# Antibody variants against a gamma-glutamylcyclotransferase family protein

The target is a gamma-glutamylcyclotransferase family protein from the Terrabacteria group: MERVFVYGTLKRGERNHALVAGRVQRVVPGYAEGFALYHLPAGGERPYAYPAMVRGEGRVYGEVLFLPGEALPLLDALEEEGEEYRRERILVHTEEGPMEAWAYLYLRDLGEALPLPKGVWPP

The starting antibody Fv, with its heavy chain (HC) and light chain (LC) each numbered sequentially: VH: QVQLVQSGAEVKKPGASVKVSCKASGYISSRDFINWVRQAPGQGLEWMGDILFKKGSAQYDKKFQGRVTMTRDTSISTAYMELSRLRSDDTAVYYCARSVMKRKAFVGMDVWGQGTTVTVSS VL: DIQMTQSPSFLSASVGDRVTITCRASQGPLSDAAWYQQKPEKAPKRLIYAASTLQSGVPSRFSGSGSGTEFTLTISSLQPEDFATYYCQQVYSFSPTFGQGTKLEIK

Co-folded model of the target and the binder:
């Protein structure tokens, strides 16, 4: 069983949650300290808006998804791991206490990305 | 450009197994899936399963779980689908097809093999 | 179980007609749809992905729209070469599912 902290399109109610919903065992709300969140708007090469999380000052809110280990290669493919995002272990604070989870950190230039100082996507 | 070339037609008896190959030419990335989709005569498309080509992780539709195995050999850029305990209703054209995740979306199956006819008859 | 229902299953139309095919999932939300064209004894060919993005090399008379559980494929001015069967596809939990198909005949 793996833990994945999601802060964007994979959250419940967001467009990509359907890609994992049948595999999710539990969902626990939480937040990560030491990260900044940005909104990458739709346009040009991007068919829809999605967020970017990077290390920095701030707090990012999201959800910890509990998933079977065979879901990780599928999520890596979705997130273009190693090119657009990198999968890293982070600490997530939840009502059940702190827990370690995988998260996808943005690798590319933020360019004209819009800061989300409240740490919540969508804006 | 990626092209997929499949092995030739097969005639099998009930109870036998069949193994179909799918050779990729061109670049296959760590995000590329090879899907197997079959089509019985006069019927629609039926997804059987896929394999993440570089990593070798496979998943199968419940209908085929326990009878199908999907593998690959990266050294010759070839994927395989093996279906066991064949029945007459397994008579179909079997396609391999590449799919990718792009821009955080499933973008469908953009490259298809030519198909392999498998006939199961006594 | 997710079922994808295409409407209509069979369609007869004349050259120049506007044709619309609908794809509906039994529950949702699912991924955005892809659309495929298949001619007799040929492999399917992707026309549209991500609901509305036209595959390079596909004529502009083809378009897609929709979201969630309902998607449409439109052919704005039907041509003789558009005689084919059309399939939609969506994904749930990384498992692709095809619609049952729509056979399009040219009058």
């Amino acid at each position: 069983m793996e833990r994945v902290f999601v802060y964007g399109t994979l959250k419940r109610g967001e467009r990509n949650h359907a890609l994992v919903a049948g595999r999710v065992q539990r969902v626990v709300p939480g937040y990560a300290e030491g990260f900044a969140l940005y909104h990458l708007p739709a346009g040009g090469e991007r068919p829809y808006a999605y967020p970017a999380m990077v290390r920095g000052e701030g707090r990012v809110y999201g959800e910890v998804l509990f998933l079977p280990g065979e879901a990780l290669p599928l999520l890596d493919a979705l997130e273009e791991e190693g090119e657009e995002y990198r999968r890293e272990r982070i600490l997530v604070h939840t009502e059940e206490g702190p827990m370690e989870a995988w998260a996808y950190l943005y690798l590319r230039d933020l360019g004209e990305a819009l800061p989300l100082p409240k740490g919540v996507w969508p804006p | 450009q990626v092209q997929l070339v499949q092995s030739g037609a097969e005639v099998k008896k009930p109870g036998a197994s069949v193994k179909v190959s799918c050779k990729a030419s061109g670049y296959i990335s760590s995000r590329d899936f090879i899907n197997w989709v079959r089509q019985a005569p006069g019927q629609g498309l039926e997804w059987m399963g896929d394999i993440l080509f570089k990593k070798g992780s496979a998943q199968y539709d419940k209908k085929f779980q326990g009878r199908v195995t999907m593998t690959r050999d990266t050294s010759i850029s070839t994927a395989y689908m093996e279906l066991s305990r064949l029945r007459s209703d397994d008579t179909a054209v079997y396609y391999c097809a590449r799919s990718v995740m792009k821009r955080k979306a499933f973008v469908g199956m953009d490259v298809w093999g030519q198909g392999t006819t498998v006939t199961v008859s006594s | 179980d997710i079922q994808m229902t295409q409407s209509p299953s069979f369609l007869s139309a004349s050259v120049g007609d506007r044709v619309t095919i609908t794809c509906r999932a039994s529950q949702g939300p699912l991924s955005d749809a892809a659309w495929y064209q298949q001619k007799p004894e040929k492999a399917p060919k992707r026309l549209i992905y991500a609901a509305s993005t036209l595959q390079s090399g596909v004529p502009s008379r083809f378009s897609g729209s929709g979201s969630g559980t309902e998607f449409t494929l439109t052919i704005s001015s039907l041509q003789p070469e558009d005689f084919a069967t059309y399939y939609c596809q969506q994904v749930y939990s990384f498992s692709p599912t095809f619609g049952q198909g729509t056979k399009l005949e040219i009058k």

All structures and binding effects here are computed predictions that only experiments could confirm.

## HC K to Y at position 55

HC K55, in CDR-H2, forms a salt bridge with target D76. With tyrosine in its place, computed binding goes up sharply, and this variant becomes the working design. The ring rests on target P73, and the antibody shifts, bringing HC L52 and HC S57 against target L74. The added packing probably outweighs the lost salt bridge.

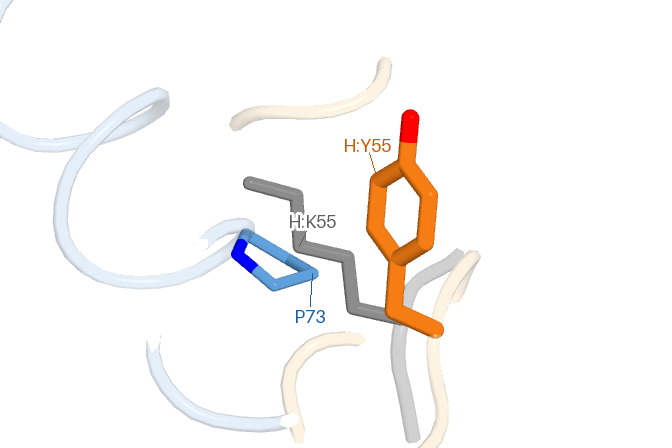
HC K to Y at position 55 near target P73, with the old binder laid onto the new pose (old side chain gray, new orange, target blue). Throughout, dashed lines are the polar contacts of just the one model drawn; the text follows the consensus of the predictions, so the two can differ.

## HC L to F at position 52 and R to F at position 103

HC L52 touches target P73 and L74, while HC R103, in CDR-H3, pairs with target E45 and E84. The double mutant is predicted to bind worse. HC F52 additionally reaches target A77, but HC F103 gives up both salt bridges. Either mutation could be responsible.

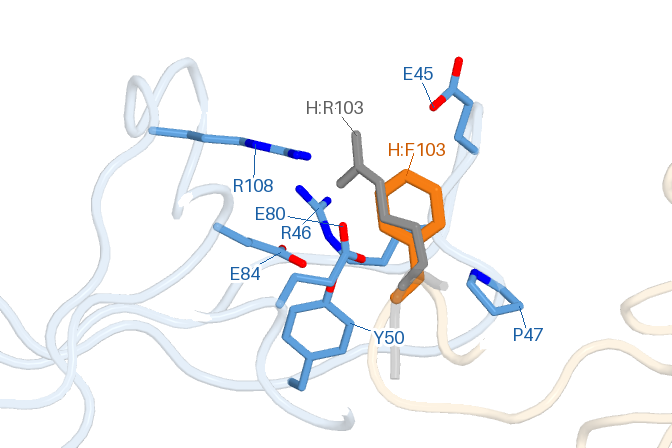
HC R to F at position 103 among target E45, P47, E80 and E84.

## HC L to F at position 52

Here only the leucine against target P73 and L74 changes. Computed binding goes down. Phenylalanine keeps both contacts, but nearby HC S57 loses its hold on target E70 and L74, suggesting that the larger ring disturbs the local fit.

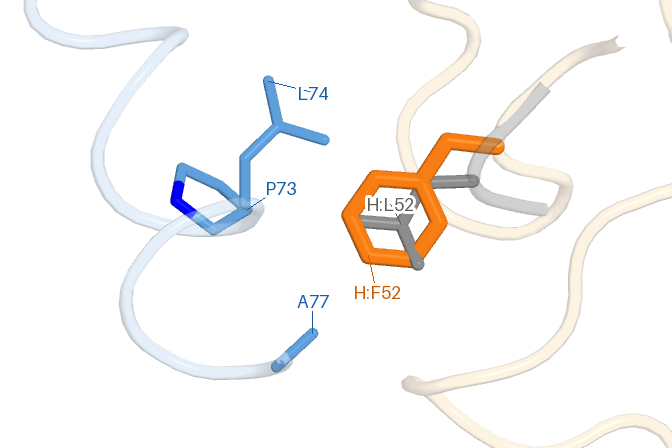
HC L to F at position 52 beside target P73, L74 and A77.

## HC R to L at position 31 and K to F at position 104

HC R31, in CDR-H1, forms salt bridges with target E80 and E83. HC K104, in CDR-H3, lies among target Y48, Y50, L78 and Y85 and pairs with E79. Replacing both is predicted to make binding far worse. No reliable pose emerges, so losing positive charge against these glutamates is only a plausible explanation.

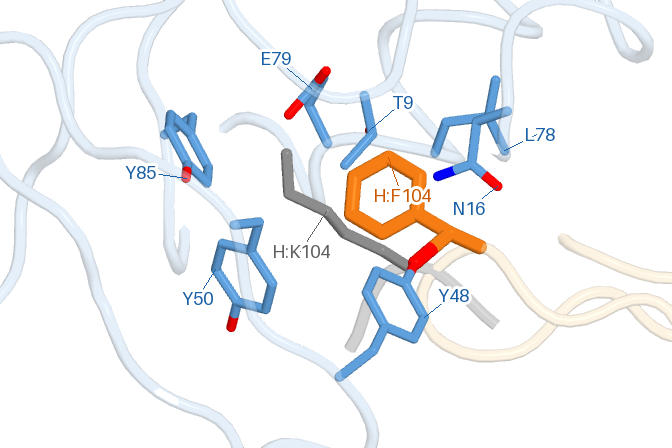
HC K to F at position 104 with target Y48, Y50, E79 and Y85.

## HC K to L at position 102

HC K102 only grazes target E80. With leucine there, computed binding goes down. The new side chain is just as peripheral, but HC R103 loses its salt bridge to target E84 and HC K104 parts from target Y85, so the cost may be indirect.

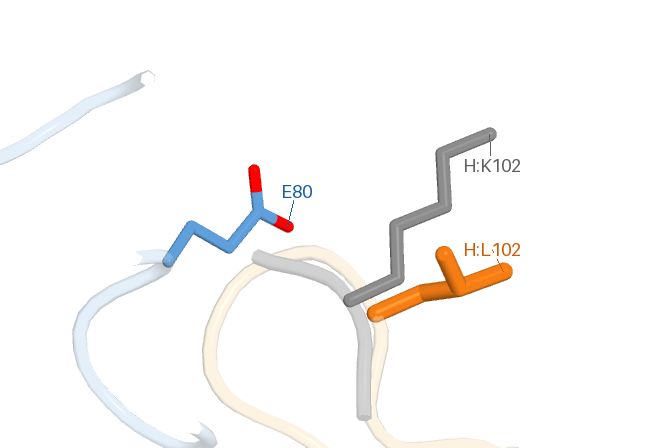
HC K to L at position 102 near target E80.

## HC K to G at position 104

This mutation removes the side chain that runs past the target's tyrosines to E79. The variant is predicted to bind far worse. Glycine makes only glancing contacts, and the loss of both packing and charge pairing likely explains the drop.

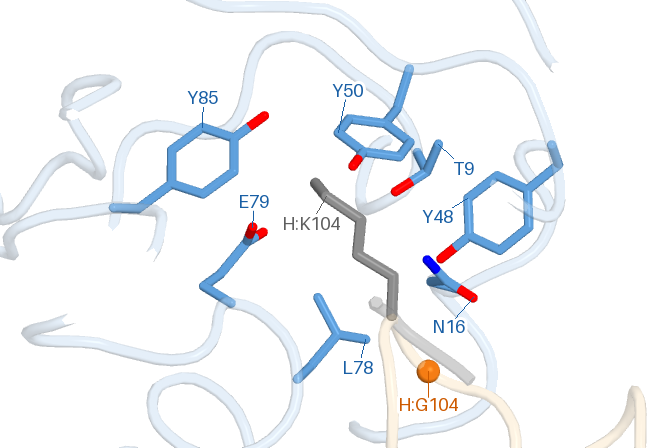
HC K to G at position 104 amid target Y48, Y50, L78 and E79.

## HC K to W at position 104

Tryptophan puts a broad ring where lysine meets the target's tyrosines and E79. Computed binding goes down steeply, and the complex cannot be modelled with confidence. The ring may fit poorly, and it has no charge to offer the glutamate.

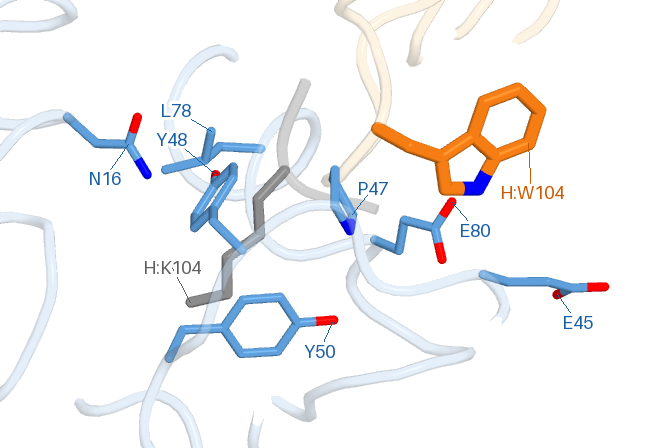
HC K to W at position 104, laid onto the working design's pose, near target Y48, Y50 and L78.

## HC Y to N at position 55

HC Y55 lies against target P73. The asparagine variant is predicted to bind worse. It still touches the proline, but a small polar amide probably covers that nonpolar ring less well than tyrosine does.

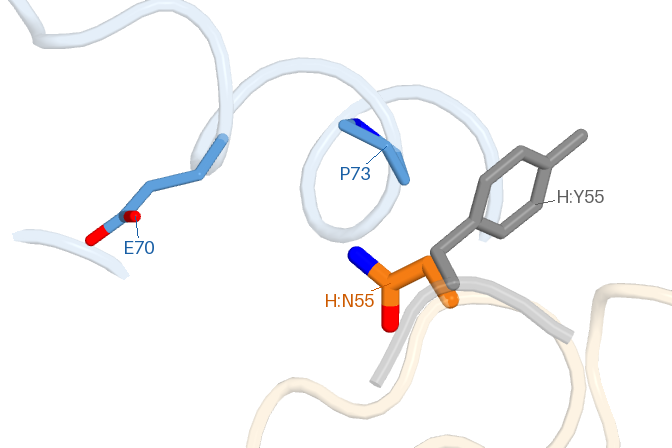
HC Y to N at position 55 beside target E70 and P73.

## HC L to M at position 52 and Y to S at position 55

Both residues contact target P73, and HC L52 also meets target L74. Changing them together sends computed binding down. Methionine and serine keep those partners, while HC S57 trades its hydrogen bond from target E70 to R23. Losing the aromatic ring may matter, though the two effects cannot be separated.

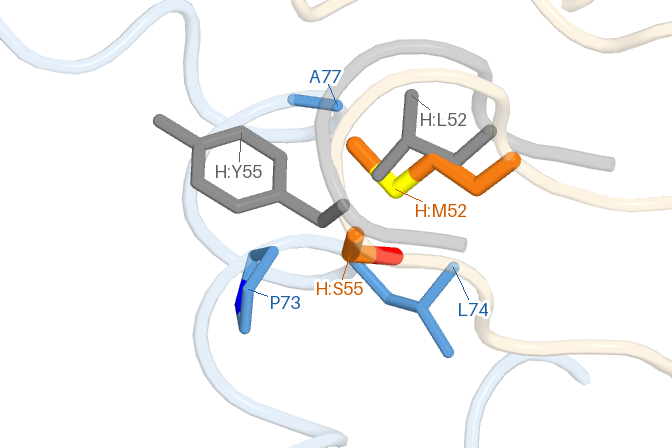
HC L to M at position 52 and Y to S at position 55, with target P73, L74 and A77.

## HC K to L at position 104

Leucine offers a branched hydrocarbon in place of the lysine that contacts target Y48, Y50 and E79. This variant is predicted to bind much worse and yields no dependable pose. Hydrophobicity alone seems insufficient here.

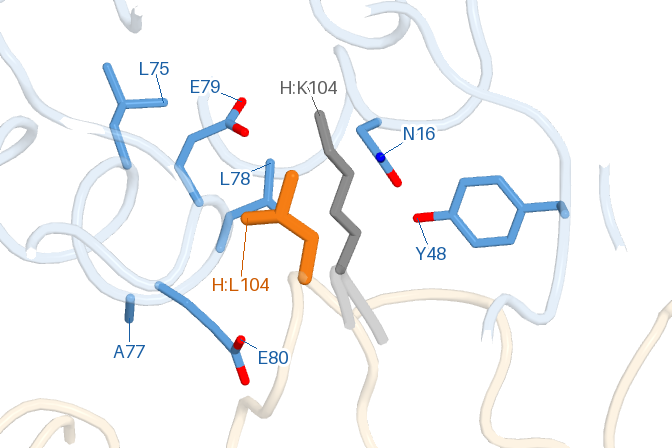
HC K to L at position 104, laid onto the working design's pose, near target Y48, L78 and E79.

## HC S to W at position 57 and K to I at position 104

HC S57, in CDR-H2, hydrogen-bonds to the backbone of target E70 and touches L74, while HC K104 pairs with target E79. With both replaced, computed binding goes down sharply. The pose is too uncertain to read. Losing the lysine could account for the drop, leaving the tryptophan's effect unknown.

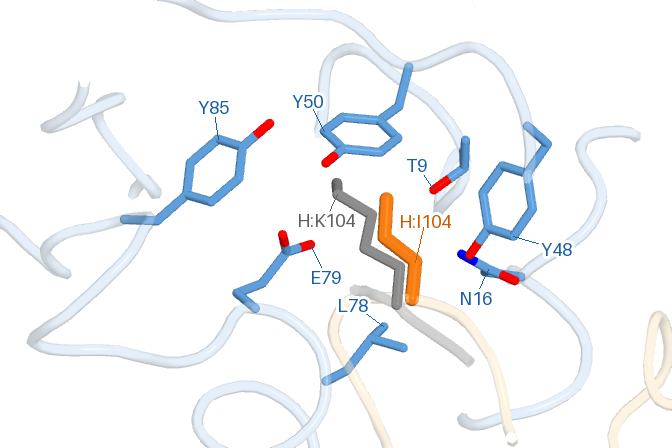
HC K to I at position 104 with target Y48, Y50, E79 and Y85.

## LC D to L at position 32

LC D32, in CDR-L1, pairs with target R15 in the starting model, but in the working design it merely brushes target P47. The leucine variant is predicted to bind better and becomes the working design. LC L32 settles against target P47 and Y48, and the LC Y92 backbone gains a hydrogen bond to target R15. A nonpolar side chain likely suits those two rings better than an unpaired acid.

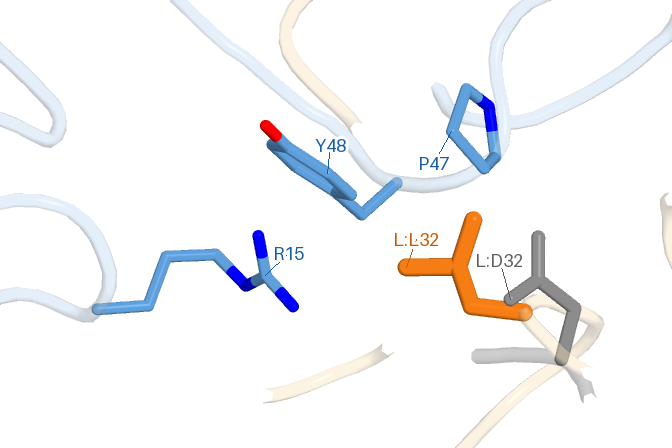
LC D to L at position 32 beside target R15, P47 and Y48.

## HC K to W at position 104 and LC L to E at position 30

HC K104 reaches between the target's tyrosines to E79, whereas LC L30 skims target P47 and Y48. Together, the mutations take computed binding far down. LC E30 gains a salt bridge with target R15, while HC W104 stays on target Y48 but loses Y50, L78, E79 and Y85. Those losses probably dominate.

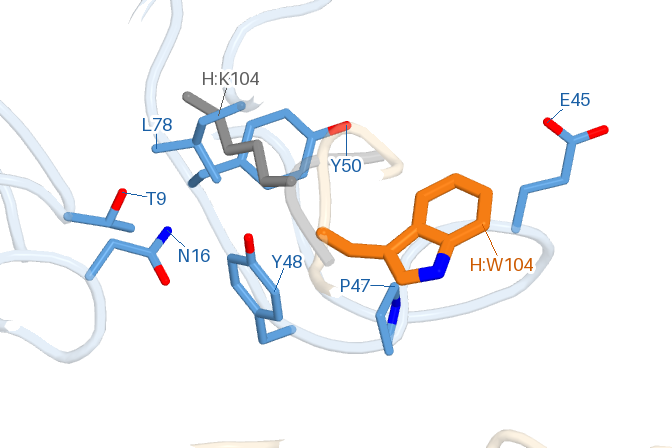
HC K to W at position 104 among target N16, Y48, Y50 and L78.

## LC F to E at position 94

LC F94, in CDR-L3, nestles against target N16, A18, L19 and L78. With glutamate, the antibody is predicted to bind far worse. Of those contacts only A18 remains, and a charge is presumably a poor match for the target's two leucines.

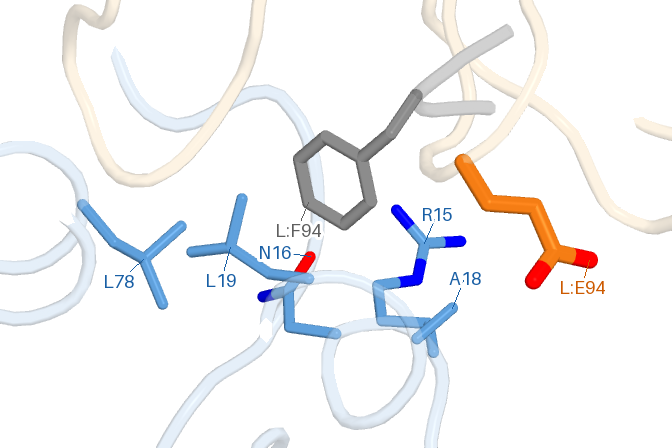
LC F to E at position 94 with target N16, A18, L19 and L78.

## HC S to V at position 57 and LC P to I at position 29

HC S57 contacts target E70 and L74, while LC P29 has no consistent partner on the target. Computed binding goes up, and both mutations join the working design. Valine gives up the hydrogen bond but stays against target L74, and LC I29 makes no lasting contact. A better nonpolar match or a change in the CDR-L1 loop could help, but the contacts do not settle which.

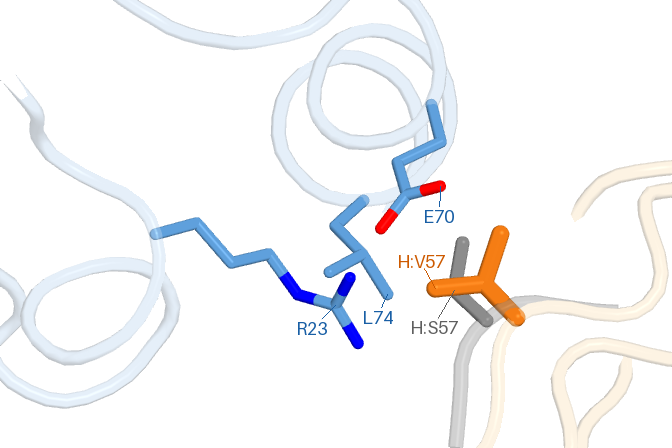
HC S to V at position 57 near target R23, E70 and L74.

## HC L to I at position 52

This mutation moves the branch point of the side chain touching target P73 and L74. The variant is predicted to bind worse. Isoleucine keeps P73, which HC V57 now also touches, but loses L74. Shape appears to matter even at equal size.

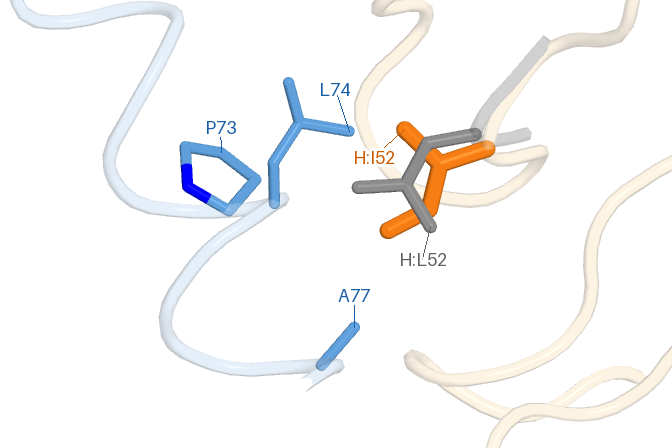
HC L to I at position 52 beside target P73, L74 and A77.

## The resulting design

The best design carries HC K to Y at position 55, HC S to V at position 57, LC P to I at position 29 and LC D to L at position 32. It is predicted to bind far better than the start, with a confidently modelled interface.

Its sequence: VH: QVQLVQSGAEVKKPGASVKVSCKASGYISSRDFINWVRQAPGQGLEWMGDILFKYGVAQYDKKFQGRVTMTRDTSISTAYMELSRLRSDDTAVYYCARSVMKRKAFVGMDVWGQGTTVTVSS VL: DIQMTQSPSFLSASVGDRVTITCRASQGILSLAAWYQQKPEKAPKRLIYAASTLQSGVPSRFSGSGSGTEFTLTISSLQPEDFATYYCQQVYSFSPTFGQGTKLEIK

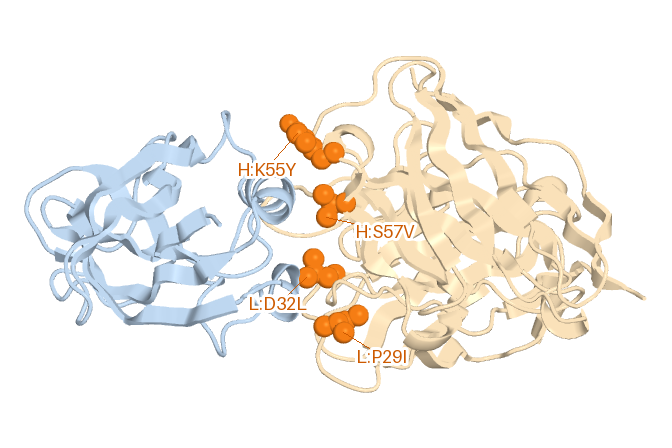
The final complex, with the target pale blue, the antibody pale orange and the mutated side chains as orange spheres.

## What this target wants from a binder

The predictions favor lysine at HC 104, whose long chain lies among the target's tyrosines while its charge meets E79, and phenylalanine at LC 94 against target A18 and L19. HC R31 and HC R103 add salt bridges to target glutamates, though neither is tested alone.

Elsewhere, they favor well-fitted nonpolar contact: tyrosine at HC 55 and leucine at HC 52 on the target's P73 and L74 patch, and leucine at LC 32 against target P47. HC V57 and LC I29 are supported only as a pair.

They argue against replacing HC K104 with small or hydrophobic residues, putting an acid at LC 94, shrinking HC Y55, enlarging or rebranching HC L52, or swapping the peripheral HC K102 for leucine.